# Side-chain replacements in a minibinder against an HK97 gp10 family phage protein

## The starting interface

The starting design is a 91-residue minibinder modelled against a phage protein of the HK97 gp10 family from Alphaproteobacteria. Its second helix lies across a largely hydrophobic surface, with the following loop and the third helix covering the edges.

Starting design: DEEEEEEEDEEFEEMLEEMTLEELIRLIFQYVIKLNALRWQEQAAKFADAEGVKKGKPWTAEDRRRFERVVRFVEILKKKIKRRLRELARQ

Target, possibly one domain of the protein: MIQRQITTSIPITSLLSRDIELLIKSFDDRLARLARMIAEDARERVLLNSSTKPSPDGLANSLDVRAITGGHEVFTDKPYAVFVELGTARMAAEPFLQPAFDQALRILTDQYKDQNRAGGNP

Structure prediction before any mutation:
């Protein structure tokens, strides 16, 4: 006996609308997940390259995802993040975000290349 | 410029008409990564310039045009994908 199945009458048409919203939400969730996977890769690169100790307030933990007009973006609120990425006169570059973007693109394009392997010309 | 952008957008839309939903989703994944990378490059260049850091690539007018095109293409892709999803829900 399922007590929660019968609460209120929902018209069949509202179920169709709900299905459309679920499909759109699933698509947006995939965009957010992609950004989150890139943020996690960037975080790992910061930890592996680290010139500083990991901390709750540090660069690695500041890498997050936010919603924007175009979808989702990986960001950090640490102004010094650019110094880490590009380096300075006193500090060698330790890129973390650009390589994470490059890796994600490589994975997606390698899947396409595998599909075209039989014709594999330049 | 405005006519050149409309032509680019129309050519892009024509290319999309032959693509499946799966292909469209793969393509928007690539474009949103490019968009994120370009936003980071712009932020890094502006911060480096403001702080006097002499490393990294400058942000040029060509980079800005590329960024704006990617923004437009992401919006085109989102509209196309959402239209395809609505059509699926009607079946």
């Amino acid at each position: 006996m399922i007590q929660r199945q019968i609460t209120t009458s929902i018209p069949i048409t509202s179920l169709l609308s709900r299905d459309i919203e679920l499909l759109i939400k699933s698509f947006d969730d995939r965009l957010a997940r992609l950004a989150r996977m890139i943020a996690e890769d960037a975080r790992e690169r910061v930890l592996l390259n680290s010139s500083t100790k990991p901390s709750p307030d540090g660069l690695a933990n500041s890498l997050d995802v936010r919603a924007i007009t175009g979808g989702h973006e990986v960001f950090t609120d640490k102004p010094y993040a650019v110094f880490v990425e590009l380096g300075t006169a006193r500090m060698a570059a330790e890129p973390f975000l650009q390589p994470a973007f490059d890796q994600a693109l490589r994975i997606l394009t390698d899947q396409y290349k595998d599909q075209n392997r039989a014709g594999g010309n330049p | 410029d405005e006519e050149e952008e409309e032509e680019e957008d129309e050519e892009f839309e024509e290319m999309l008409e032959e693509m499946t939903l799966e292909e469209l989703i793969r393509l928007i994944f690539q474009y949103v990564i490019k968009l994120n990378a370009l936003r980071w490059q712009e932020q890094a260049a502006k911060f480096a310039d403001a702080e006097g850091v002499k490393k990294g690539k400058p942000w040029t007018a060509e980079d800005r045009r590329r960024f704006e095109r990617v923004v437009r293409f992401v919006e085109i892709l989102k509209k196309k994908i959402k239209r395809r999803l609505r059509e699926l829900a009607r079946q």

On binder helix 2, Ile33 sits among target Leu34, Ile38, Phe101, Ala104 and Leu105, while Trp40 lies against target Ala81, Val82, Glu85, Leu97 and Phe101. The loop reaches target Phe83 and its neighbours, and helix 3 covers target Ile20, Leu23, Ile24 and Phe27.

All structures and binding effects here come from computation, not experiment. Each candidate is made from, and compared with, the working design, meaning the best so far. Residues belong to the binder unless marked as the target's.

## Helix 2 and its flanking contacts

R26K+A44V+V74I alters Ala44, which rests on target Val82, and two peripheral residues: Arg26 near target Gln111 and Gln115, and Val74 near target Gly70. The candidate ranks far lower. Val44 adds contact with target Leu86, but Lys55 loses it, and Gln41 loses its hydrogen bond to target Gln98. These losses may outweigh the added packing.

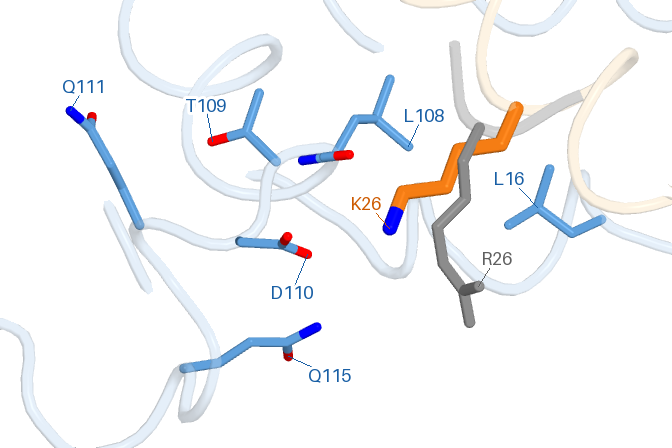
R26K, with the old side chain in gray, the new in orange and target residues, including Leu108, Gln111 and Gln115, in blue. These views use one predicted model apiece and draw its polar contacts as dashes; only those that persist from model to model count as bonds in the text.

In N36G+V53K+K78D, the original Asn36 hydrogen-bonds to the backbone of target His72 and Val74, Val53 meets target Phe83, and Lys78 grazes target Gly70 and Gly71. Binding is predicted to weaken greatly. No reliable complex emerges, though glycine would remove the side-chain hydrogen bonds and could loosen the helix.

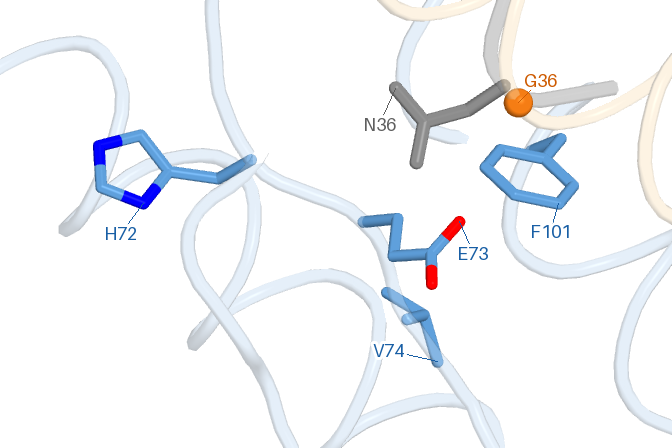
N36G beside target His72, Glu73, Val74 and Phe101.

Q30W+F47L+E75R replaces Gln30, against target Leu105 and Leu108; Phe47, against target Pro79, Val82 and Phe83; and Glu75, near target Gly70. The set is predicted to be strongly deleterious. The binder cannot be placed with confidence, so contacts offer no explanation.

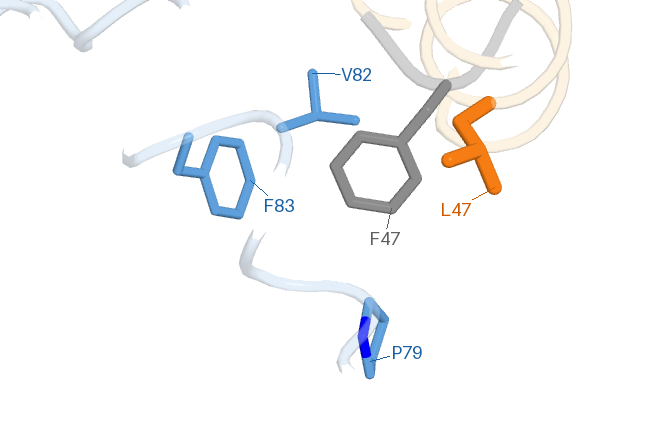
F47L, overlaid on the working design's pose, with target Pro79, Val82 and Phe83.

Ala37 faces target Phe101, Val53 touches target Phe83, and Leu85 covers target Leu23 and Ile24. Changing them with A37L+V53A+L85G gives a much lower rank and an uncertain binding mode. Crowding at position 37 and lost hydrophobic surface at the other two are both plausible causes.

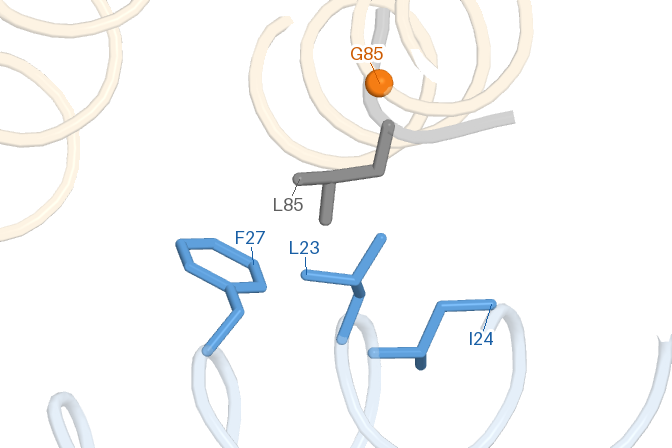
L85G, overlaid on the working design's pose, with target Leu23, Ile24 and Phe27.

I33M+A44Y changes Ile33, in the cluster around target Leu34 and Phe101, and Ala44, beside target Val82. Predicted binding is much weaker, with no dependable structure. Methionine may fit the cluster poorly, or tyrosine may be too bulky for its site.

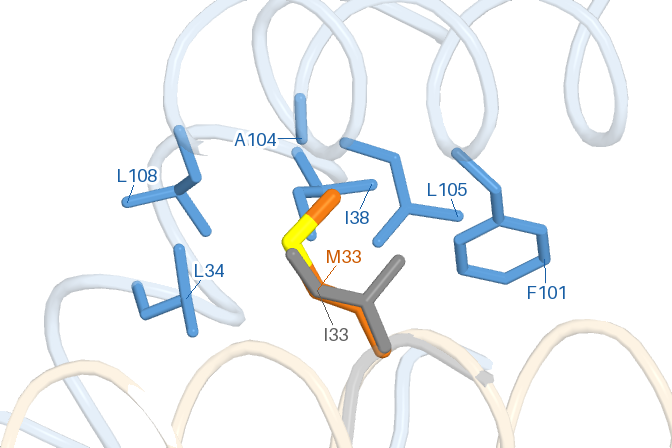
I33M, overlaid on the working design's pose, with target Leu34, Ile38, Phe101 and Leu105.

I28V+I33M+A37G combines the same Ile33 replacement with changes to Ile28, on target Phe27, and Ala37, on target Phe101. It ranks far lower and yields no trustworthy placement. The shared methionine is a suspect, but it is not tested alone, and glycine could also destabilize the helix.

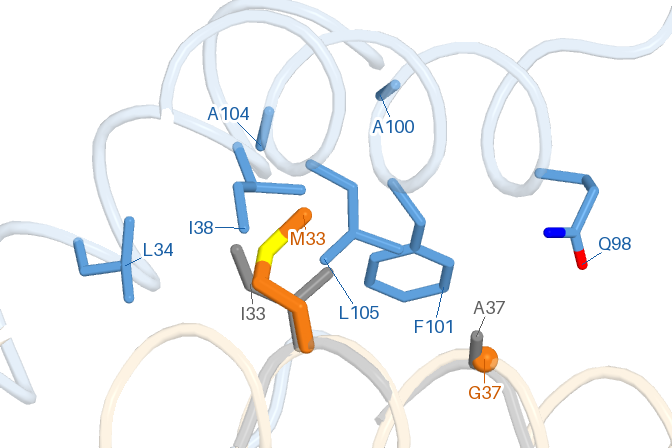
I33M+A37G, overlaid on the working design's pose, with target Leu34, Gln98, Phe101 and Leu105.

## The start of helix 2 and the interface rim

F29H+F47M+L85A acts on three hydrophobic residues. Phe29 contacts target Arg30, Leu31, Leu34 and Leu108, Phe47 the patch around target Phe83, and Leu85 target Leu23 and Ile24. The predicted effect is strongly deleterious. His29 retains target Leu31 and Leu34, but Met47 loses target Phe83 and Ala85 only brushes target Ile20. Thinner packing at both ends probably contributes.

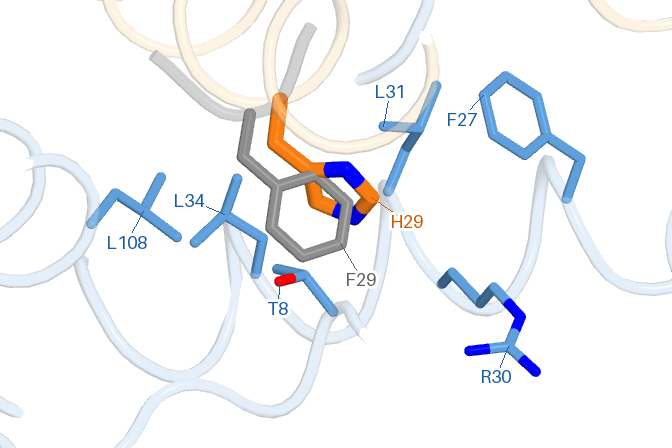
F29H among target Thr8, Arg30, Leu31, Leu34 and Leu108.

R26F+F47L+E75S exchanges Arg26, near target Gln111 and Gln115, along with Phe47 on its hydrophobic patch and Glu75 near target Gly70. This candidate ranks far lower. Phe26 gains target Leu108, Thr109 and Tyr112, but Leu47 keeps only target Val82, and Ile33 loses target Ile38. The aromatic ring at position 47 may supply reach that leucine and methionine lack.

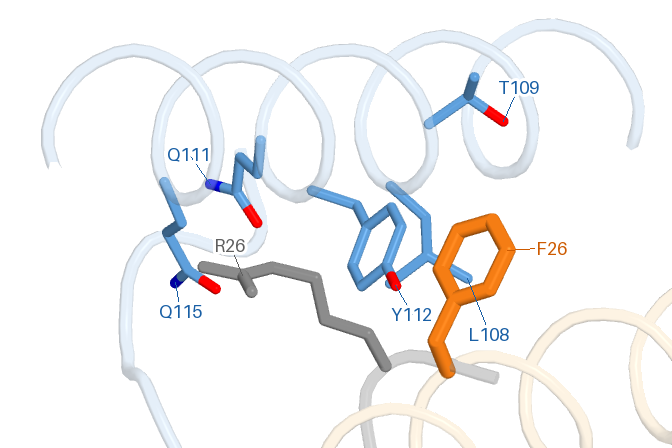
R26F beside target Leu108, Thr109, Tyr112 and Gln115.

F29E+A37S puts polar groups in place of Phe29, which lies against target Arg30 and nearby leucines, and Ala37, against target Phe101. The pair is predicted to strengthen binding and becomes the working design. Glu29 forms a salt bridge with target Arg30 while still touching target Leu34. Ser37 keeps target Phe101 and hydrogen-bonds to target Gln98. Both appear to satisfy polar groups bordering the hydrophobic surface, although their contributions cannot be separated.

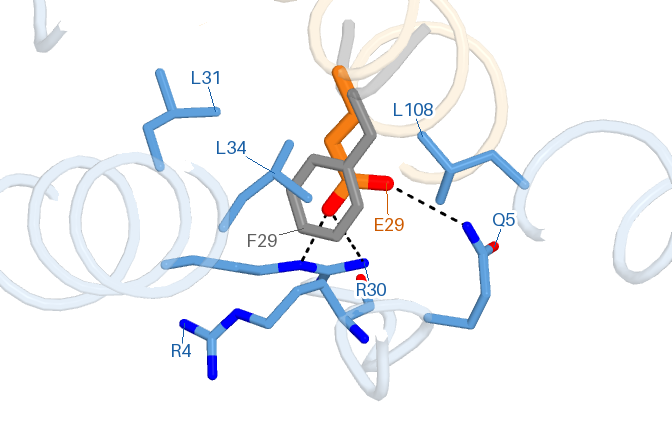
F29E with target Arg30, Leu31, Leu34 and Leu108.

Q43E+Q91N changes Gln43, which has no persistent partner, and Gln91, which skims target Arg18. The prediction is neutral, and the working design stays. Glu43 only grazes target Val82 and Asn91 makes no lasting contact, consistent with both lying outside the main interface.

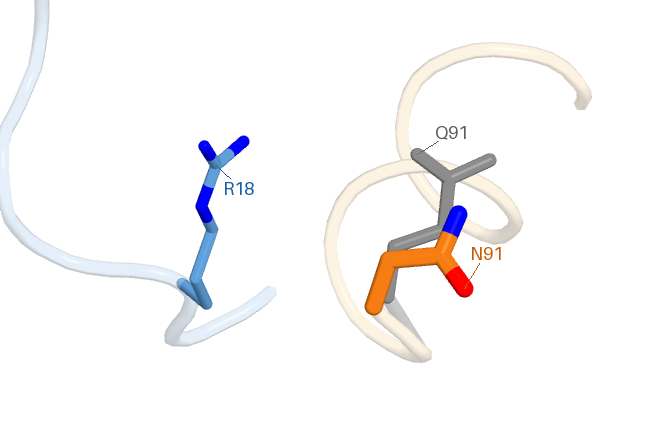
Q91N near target Arg18.

In the working design, Arg26 hydrogen-bonds to target Gln115, and Ala44 lightly touches target Val82 and Leu86. R26W+A44I ranks about level and is not kept. Trp26 meets target Tyr112 and bonds to the backbone of target Leu108, while Ile44 sits more firmly on target Val82 and Leu86. Packing lost at Ile25, Gln30 and Val53 may cancel these gains.

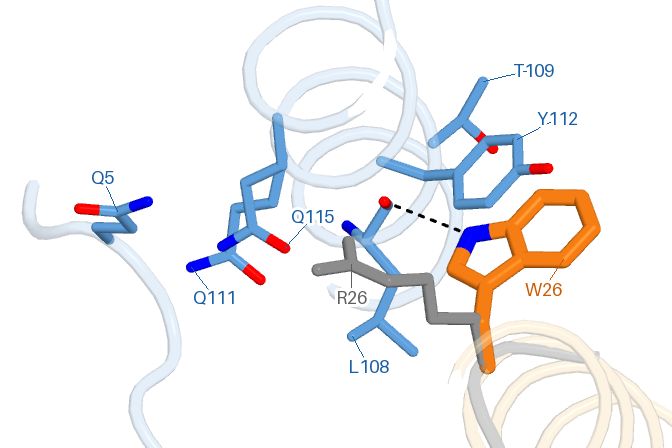
R26W beside target Leu108, Tyr112 and Gln115.

E29Q+V53Q replaces Glu29, the partner of target Arg30, and Val53, which contacts target Phe83 and Leu86. Binding is predicted to weaken. The binder shifts, Gln29 keeps target Leu34 without the salt bridge, and Gln53 keeps only target Phe83. Since glutamine resembles glutamate in shape, charge probably matters at position 29, though the loop change could also be responsible.

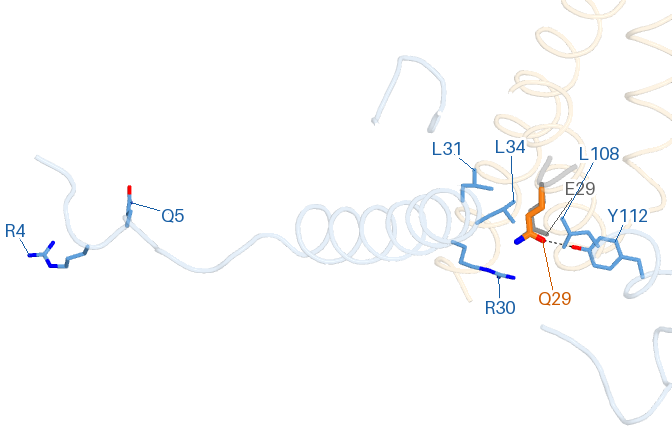
E29Q with target Arg30, Leu34 and Tyr112.

## Helix 3 and the loop side of the interface

K78H+I81F+L85R alters Lys78, which bonds to the backbone of target Gly70; Ile81, on target Phe27; and Leu85, on target Leu23, Ile24 and Phe27. The rank falls sharply. In a shifted pose, His78 preserves the bond and Phe81 adds target Ile24, but Arg85 retains target Ile24 alone. A charged group probably suits this nonpolar patch poorly.

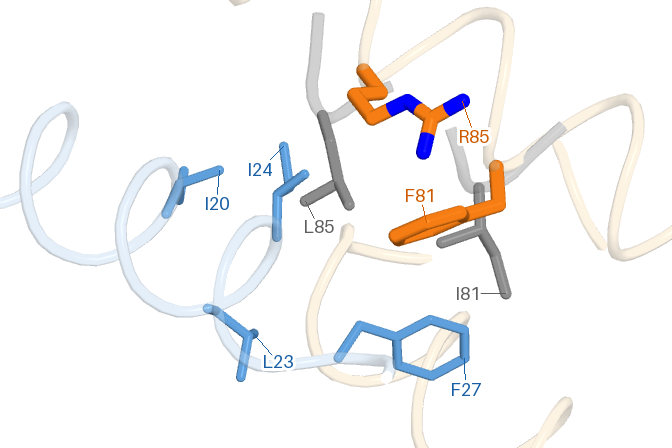
I81F+L85R against target Ile20, Leu23, Ile24 and Phe27.

E22L+A44P+R86A involves Glu22, without a stable contact, Ala44, close to target Val82 and Leu86, and Arg86, against target Ile20. The combination is predicted to be deleterious. Leu22 finds no partner, Pro44 engages target Val82 and Leu86, and Ala86 scarcely reaches target Ile20. That loss, or proline's disruption of helical hydrogen bonding, could explain the result.

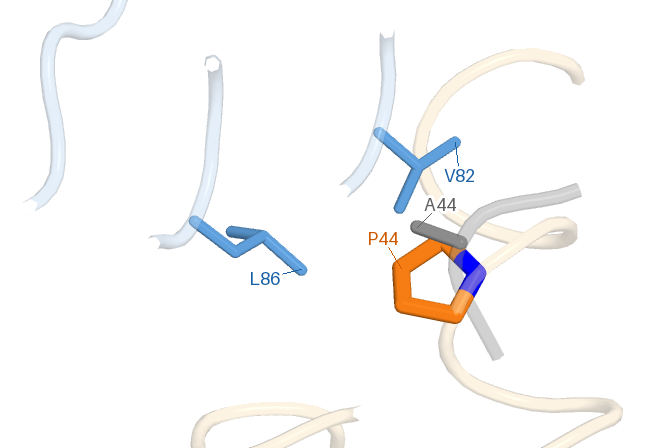
A44P beside target Val82 and Leu86.

R26Q+A44L+K54L changes Arg26, bonded to target Gln115, and two lightly engaged residues: Ala44 near target Val82 and Leu86, and Lys54 along target Leu86 to Ala89. It ranks higher, and all three replacements join the working design. Gln26 keeps the hydrogen bond and lies against target Tyr112. Leu44 contacts target Val82, Glu85 and Leu86, and Leu54 rests on target Thr88 and Ala89. Glu29 also gains a hydrogen bond to target Tyr112. Filling loosely occupied edges while preserving polar contacts is the likely benefit, though no single replacement can be credited.

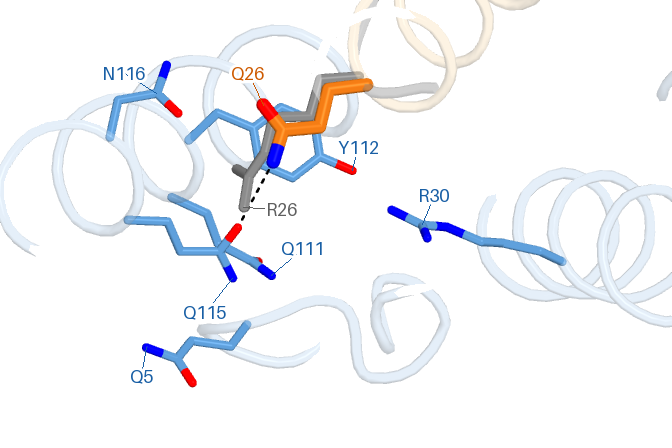
R26Q with target Gln111, Tyr112 and Gln115.

I28V+E75N+L85E replaces Ile28, on target Phe27, Glu75, near target Gly70, and Leu85, on target Leu23, Ile24 and Phe27. Weaker binding is predicted. Val28 holds its contact, Asn75 has none, and Glu85 merely grazes target Leu23. The binder also moves, and Asn36 loses its bond to target Val74. The pattern again suggests that position 85 needs hydrophobic bulk.

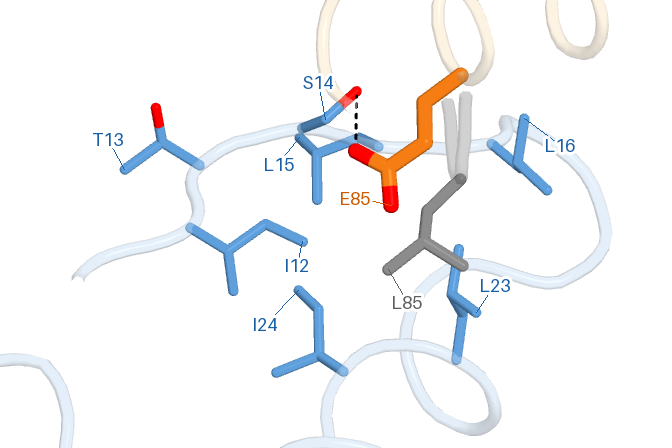
L85E near target Leu23, Ile24 and the Ile12 to Leu16 segment.

## The centre of helix 2 and outlying contacts

E29V+R86K exchanges Glu29, which engages target Arg30, Leu34 and Tyr112, and Arg86, which leans on target Ile20. The candidate ranks far lower. Val29 touches target Leu31 and Leu108 but makes neither polar interaction, and Lys86 loses contact. Nonpolar packing by valine apparently does not compensate for these losses.

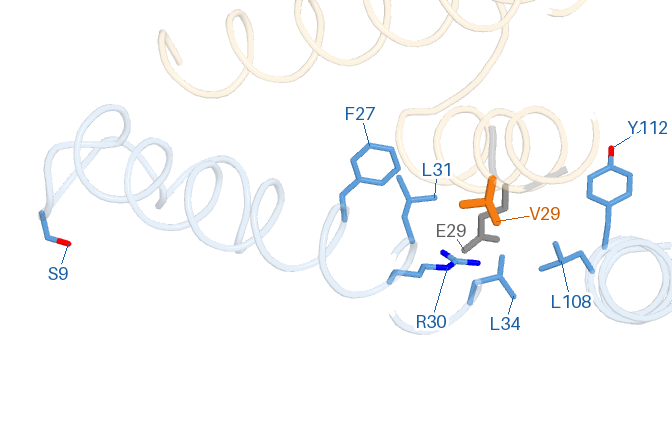
E29V among target Arg30, Leu31, Leu108 and Tyr112.

E23Q+I33S+G52A alters Glu23, hydrogen-bonded to target Asn121; Ile33, in the central hydrophobic cluster; and Gly52, whose backbone bonds to that of target Ala89. It is predicted to weaken binding greatly. Ser33 retains only target Leu105, while Gln23 and Ala52 lose their partners. Underfilling the cluster is a likely cause, possibly compounded by the missing hydrogen bonds.

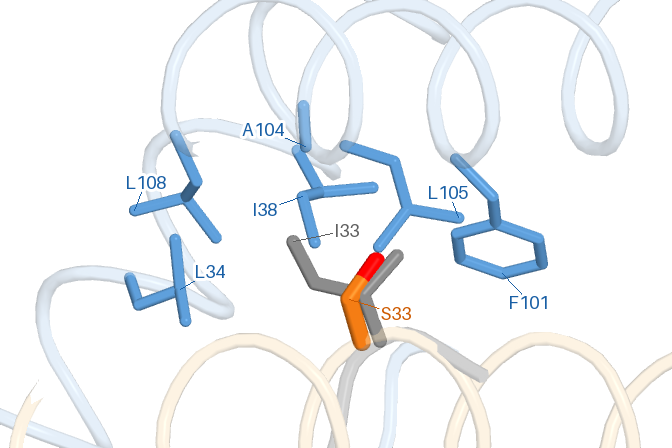
I33S among target Leu34, Ile38, Phe101, Ala104 and Leu105.

## The interface as a whole

The best design overall carries R26Q+F29E+A37S+A44L+K54L. It ranks higher than the starting design, and its interface is predicted with confidence.

Final design: DEEEEEEEDEEFEEMLEEMTLEELIQLIEQYVIKLNSLRWQEQLAKFADAEGVLKGKPWTAEDRRRFERVVRFVEILKKKIKRRLRELARQ

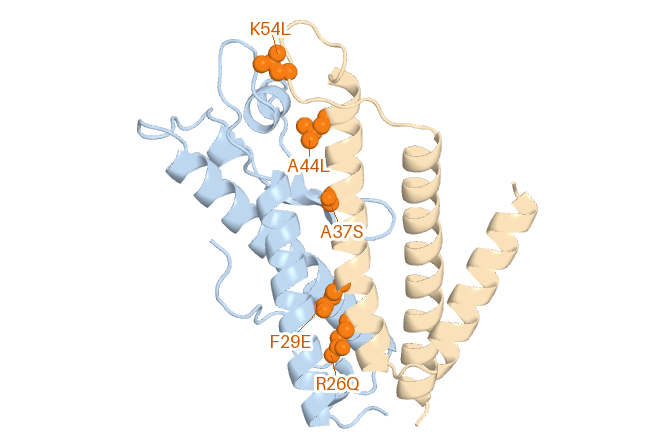
The final complex, with the target in pale blue, the binder in pale orange and side chains that differ from the start as orange spheres.

The predictions favor a helix with a hydrophobic centre and matched polar groups around it. Ile33 fills the cluster around target Leu34 and Phe101. Trp40 packs extensively nearby, although it is never varied. Around them, the favored residues are an acid at 29 for target Arg30 and Tyr112, a small hydroxyl at 37 for target Gln98, and amides at 26 and 36 for target Gln115 and the backbone of target Val74.

At the edges, the predictions favor nonpolar coverage: leucines at 44 and 54, an aromatic ring at 47 and valine at 53 along target Val82 to Ala89, and leucine at 85 on target Leu23, Ile24 and Phe27. They disfavor candidates that shrink or charge position 85, replace Ile33 or Phe47, remove the acid at 29, or put glycine or proline into helix 2. Because all replacements come in groups, these preferences are inferences, and added contacts seem to help most when the existing anchors are preserved.